Designing an antibody Fv against a bacterial FMN-binding protein

Target, FMN-binding protein: MPRSLLPLLTLLFLSWPTLLPAGGETVYQTPEAFLEQQFPDGVPEPDVVWLRGEVRETVKDILGHRYPSLRIRYWHKDGRSAWILDEIGKDLPITTGILVNAGRIEALRVLIFRESRGWEVRHEFFTDQFDQARLNEGHKLDRHIDNISGATLSVRAVTKLARLALYLDQWIRDDTQD

Starting Fv, with VH and VL each numbered sequentially: VH: QVQLVQSGAEVKKPGSSVKVSCKASGGTISKLVISWVRQAPGQGLEWMGWIALEAEETNYAQKFQGRVIITADESSNTAYMELNSLKSEDTAVYYCAKNTDSAELGDYIDGTLAFDIWGQGTMVTVSS VL: DIVLTQTPLSLPVSLGDQASISCRSSQSLLDKYGNTYLHWYLQKPGQSPKLLIYKVSNRFSGVPDRFSGSGSGTDFTLKISRVEAEDLGVYFCSQQDYFTPITFGAGTKLELK

All structures and binding changes here come from a model's assessment of each variant's interface, and none is measured.

1. What happens when VH Lys31 goes to Asp in CDR-H1 and VH Glu56 to Asp in CDR-H2? Prediction: the pair is computed to be harmless, with no gain, so the starting design remains the parent. VH Lys31 only grazes target Trp50 and Arg71, whereas Asp makes a backbone hydrogen bond to Arg71. The shorter VH Asp56 keeps the salt bridge to target Arg52, although neighboring VH Glu54 loses its own.

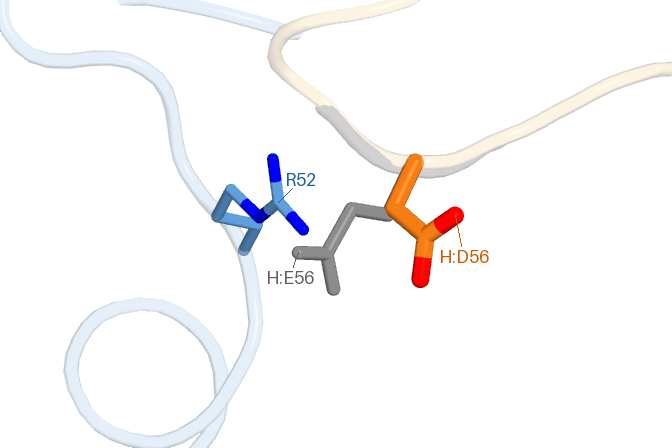
VH Glu56 to Asp beside target Arg52, with the old side chain gray, the new one orange and target residues blue. Only one of the repeated predictions is pictured each time, with dashes for its possible hydrogen bonds; the discussion ignores those that don't recur across predictions.

2. How does CDR-H3 respond to VH Tyr108 to Trp and VH Gly111 to Ile? Prediction: computed binding holds about steady, and the parent stays. Trp covers the same target patch as Tyr: helical Pro31, Glu32 and Leu35, plus strand residues Trp75 and Ile84. This mostly nonpolar surface seems to accept either ring. VH Ile111 only brushes target loop residues Pro68 and Ser69.

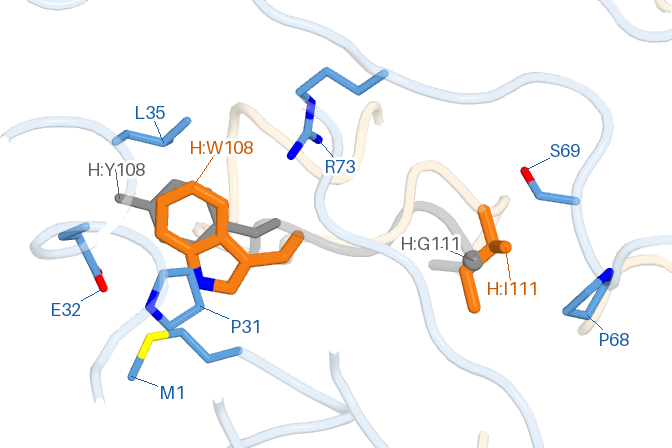
VH Tyr108 to Trp and VH Gly111 to Ile, with target Pro31, Glu32, Leu35, Pro68 and Ser69.

3. What follows from VH Lys31 to Arg with VH Ala52 to Tyr in CDR-H2? Prediction: the pair is computed to destabilize the complex severely and is dropped. No reliable pose emerges. In the parent, VH Ala52 sits just within reach of target Trp50 and Leu70, so a large ring may not fit, though the Arg could also be responsible.

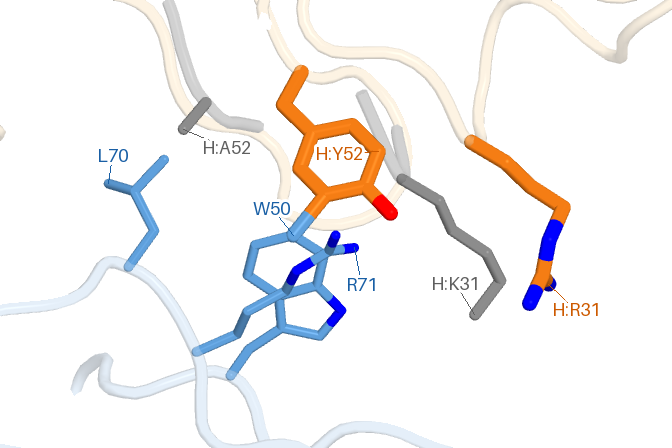
VH Ala52 to Tyr and VH Lys31 to Arg, with target Trp50, Leu70 and Arg71.

4. What about VH Glu57 to His in CDR-H2 and VL Tyr33 to Asn in CDR-L1? Prediction: the computed effect is strongly negative, and the parent stands. The model cannot place this variant with confidence. VH Glu57 normally forms salt bridges with target Arg56 and Arg66, while VL Tyr33 hydrogen-bonds to target His65 and rests against Pro68 and Ile88. Losing either the charge or the ring could be costly.

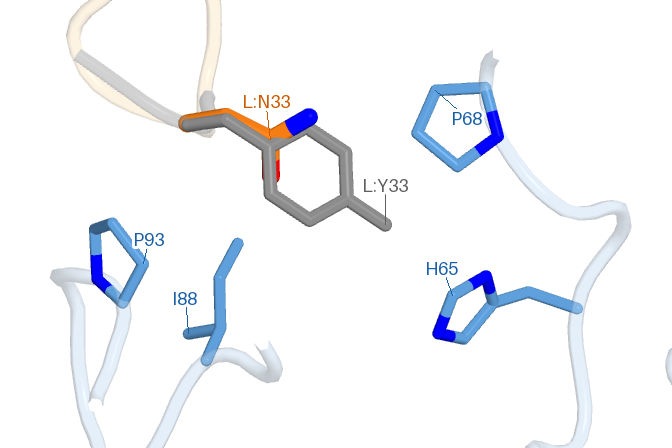
VL Tyr33 to Asn overlaid on the parent's pose, with target His65, Pro68, Ile88 and Pro93.

5. Where does VH Glu56 to Gln lead when joined by VL Phe99 to Leu in CDR-L3? Prediction: computed binding goes down, so neither is kept. Neutral Gln still lies against target Arg52, but the salt bridges from VH positions 54 and 56 disappear. VL Phe99 lies against target loop residues Arg66 and Pro68, whereas Leu scarcely reaches Arg66. A flat ring may cover this loop better.

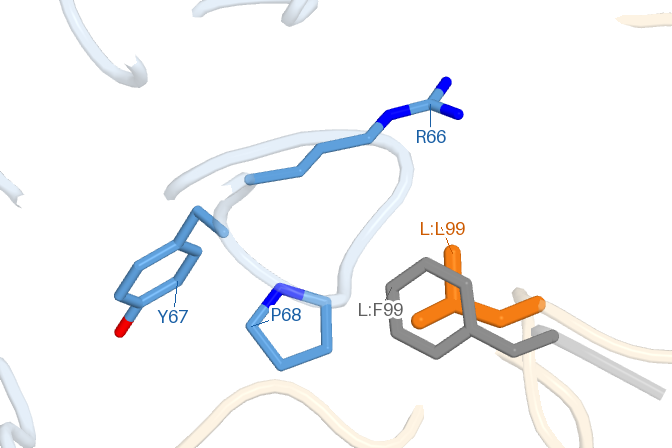
VL Phe99 to Leu, with target Arg66, Tyr67 and Pro68.

6. How does VH Glu56 to Asp fare alongside VH Asp101 to Thr in CDR-H3? Prediction: the pair is computed to be favorable and becomes the parent. Thr gives up a salt bridge to target Arg73 and only skims Arg71. VH Asp56 still touches target Arg52, but neither it nor VH Glu54 now forms a salt bridge there. These losses do not explain the gain, though they suggest that those bridges are dispensable.

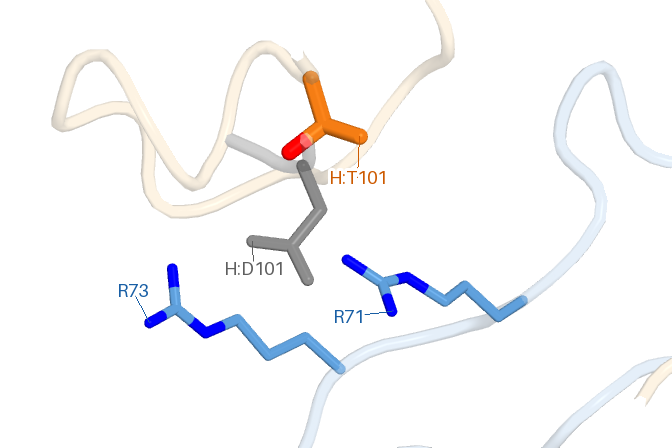
VH Asp101 to Thr, with target Arg71 and Arg73.

7. What comes of VH Ala103 to Asp and VH Ile109 to Tyr, both in CDR-H3? Prediction: the computed effect is negative, and both are discarded. Asp touches target Arg73 as Ala does, without forming a salt bridge. VH Ile109 lies on target strand residues Ile84 and Asp86, and Tyr keeps only Asp86. The lost nonpolar contact may outweigh new hydrogen bonds nearby, such as one from VH Tyr108 to target Glu32.

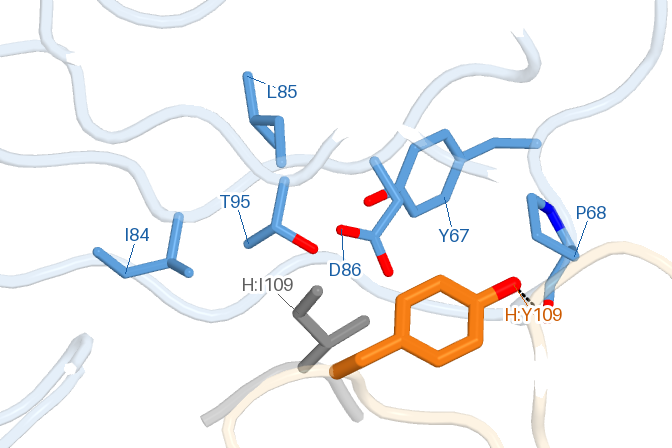
VH Ile109 to Tyr, with target Ile84, Leu85 and Asp86.

8. What if VH Glu54 goes to Asp in CDR-H2 and VH Asp107 to Ser in CDR-H3? Prediction: this variant is computed to destabilize the complex, leaving the parent in place. VH Asp54 stays against target Trp50 and hydrogen-bonds to it, but loses the backbone hydrogen bond to Arg52. VH Ser107 lacks the one that Asp makes to target Arg73. Either bond may help hold its loop in position.

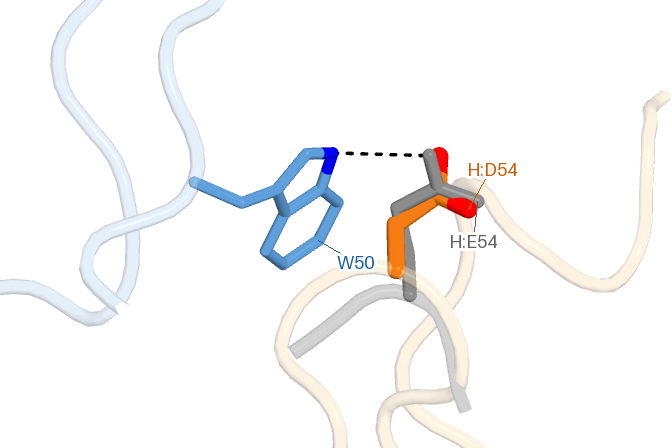
VH Glu54 to Asp beside target Trp50.

9. How do VH Asp107 to Pro and VL Phe99 to Ile work together? Prediction: computed binding falls steeply, and the variant is set aside. With no trustworthy pose, the cause is uncertain. Pro restricts the backbone where the parent bonds to target Arg73, and Ile, like Leu earlier, removes the ring beside target Arg66 and Pro68.

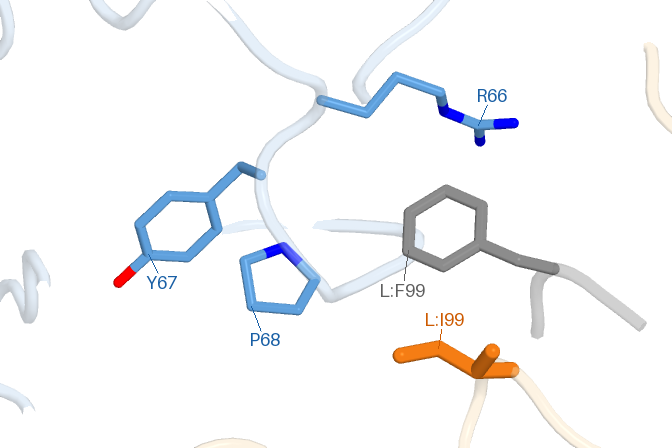
VL Phe99 to Ile, with target Arg66, Tyr67 and Pro68.

10. What is the effect of VH Leu53 to Gln in CDR-H2 with VH Leu113 to Ile in CDR-H3? Prediction: the pair is expected to be helpful and gives the new parent. Neither Leu has a lasting target contact, and afterwards only Gln grazes target Arg52. Elsewhere, VL Tyr98 gains contact with target Pro68, while VL Phe99 leaves Arg66 and CDR-L1 sheds some packing. The contacts offer no clear explanation, so the benefit may be indirect.

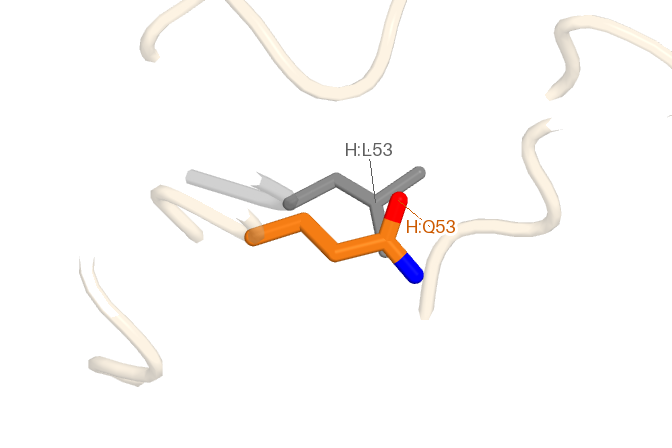
VH Leu53 to Gln, with no target residue near enough to draw.

11. How does the complex take VH Asp56 to Tyr with VH Asp110 to Glu in CDR-H3? Prediction: the combination is computed to be unfavorable and is not adopted. Tyr lies against target Arg52, as Asp does. The longer VH Glu110 keeps the bonds to target Ser69 and Arg71, reaches Val48 and adds a salt bridge to Arg73, while VH Ala103 loses that arginine. The added contacts do not account for the decline.

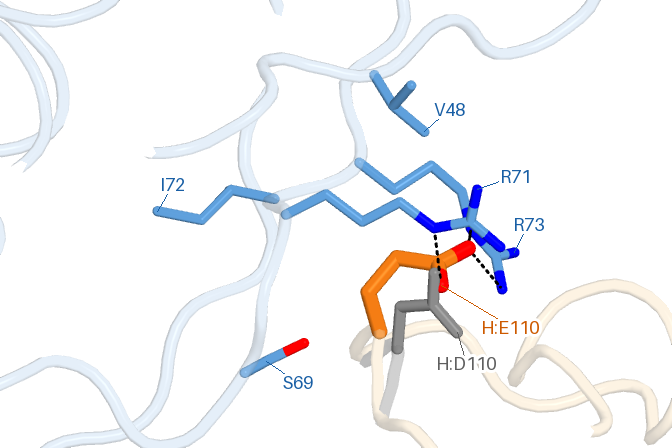
VH Asp110 to Glu, with target Val48, Ser69, Arg71 and Arg73.

12. What does VH Gly111 to Ile do when paired with VL Tyr98 to Ile in CDR-L3? Prediction: the pair is computed to stabilize the complex and is carried forward. VH Ile111 again only brushes target Pro68 and Ser69. VL Ile98 gives up Tyr's hydrogen bond to target Arg66 and its packing against Pro68 and Leu70, retaining just a light touch on Leu70. However, VL Phe99 gains target Arg66 and Ser69, so a smaller neighbor may let its ring settle better.

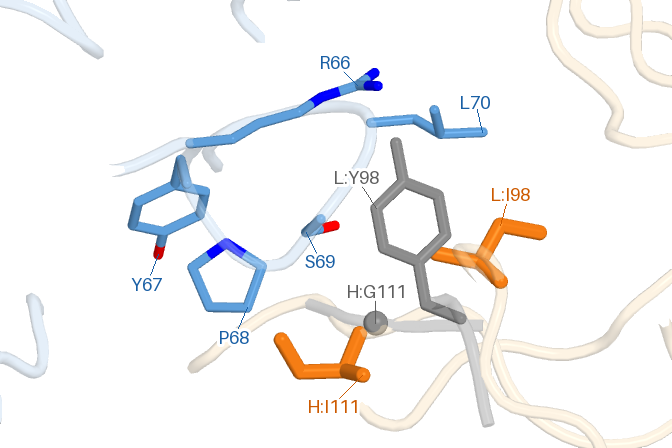
VL Tyr98 to Ile and VH Gly111 to Ile, with target residues Arg66 through Leu70.

13. What results from VH Ala103 to Lys and VH Ile111 to Asn? Prediction: the pair is expected to be very harmful, and the parent is retained. Lys trades contact with target Arg73 for a salt bridge to Glu45, while Asn skims target Pro68 and Ser69 as Ile does. Both charged replacements for VH Ala103 accompany declines, hinting that a small neutral residue suits this spot, though neither is tested alone.

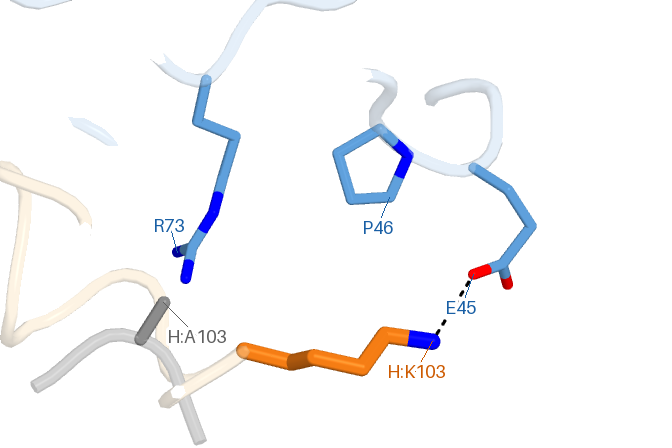
VH Ala103 to Lys, with target Glu45, Pro46 and Arg73.

14. What about VH Asp110 to Gly with VL Lys32 to Arg in CDR-L1? Prediction: computed binding drops sharply, so both are rejected. Gly keeps the backbone hydrogen bond to target Ser69 but loses the salt bridge to Arg71 and the packing against Arg71 and Arg73. VL Arg32, like Lys, only grazes the target near Ile88 and Asp91. The missing acid is the likelier cause, although VL Phe99 also slips off target Ser69.

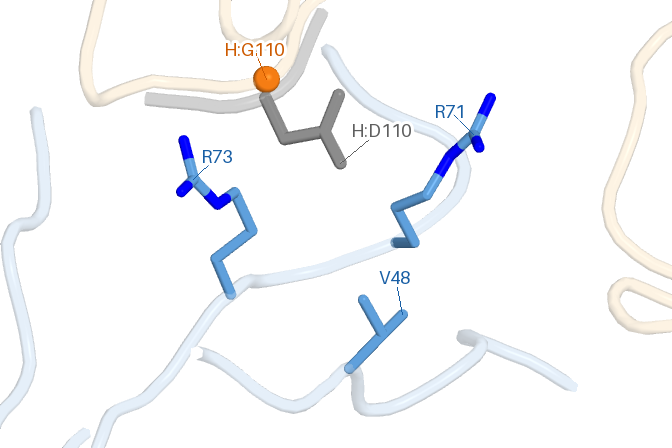
VH Asp110 to Gly, with target Val48, Arg71 and Arg73.

The best design is variant 12, which combines VH Gln53, Asp56, Thr101, Ile111 and Ile113 with VL Ile98. Its modelled interface is confident, and its predicted binding is far better than at the start.

Final sequence: VH: QVQLVQSGAEVKKPGSSVKVSCKASGGTISKLVISWVRQAPGQGLEWMGWIAQEADETNYAQKFQGRVIITADESSNTAYMELNSLKSEDTAVYYCAKNTTSAELGDYIDITIAFDIWGQGTMVTVSS VL: DIVLTQTPLSLPVSLGDQASISCRSSQSLLDKYGNTYLHWYLQKPGQSPKLLIYKVSNRFSGVPDRFSGSGSGTDFTLKISRVEAEDLGVYFCSQQDIFTPITFGAGTKLELK

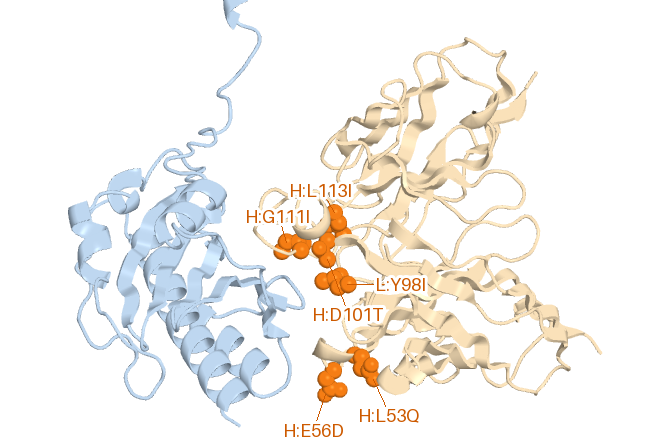
The whole final complex, with the target pale blue, the binder pale orange and side chains that differ from the start as orange spheres.

For this arginine-rich target, the predictions favor well-placed acids: VH Glu57 between target Arg56 and Arg66, and VH Asp110 against target Arg71. They also favor keeping VH Glu54 and VH Asp107, with their backbone hydrogen bonds to target Arg52 and Arg73. The nonpolar patches appear to want Tyr or Trp at VH 108 over the target's Pro31 to Leu35 helix, VH Ile109 on target Ile84, and the rings of VL Tyr33 and VL Phe99 around target Pro68. VH Trp50 and VH Ala55 cover target Leu70 but are never varied.

Since substitutions come in pairs, these preferences are inferences. The predictions argue against bulk at VH 52, charge at VH 103, removing the acids at VH 57 or VH 110, and replacing those VL rings. They also caution against collecting salt bridges for their own sake, as variants that add them can fare worse and a variant that sheds them fares better.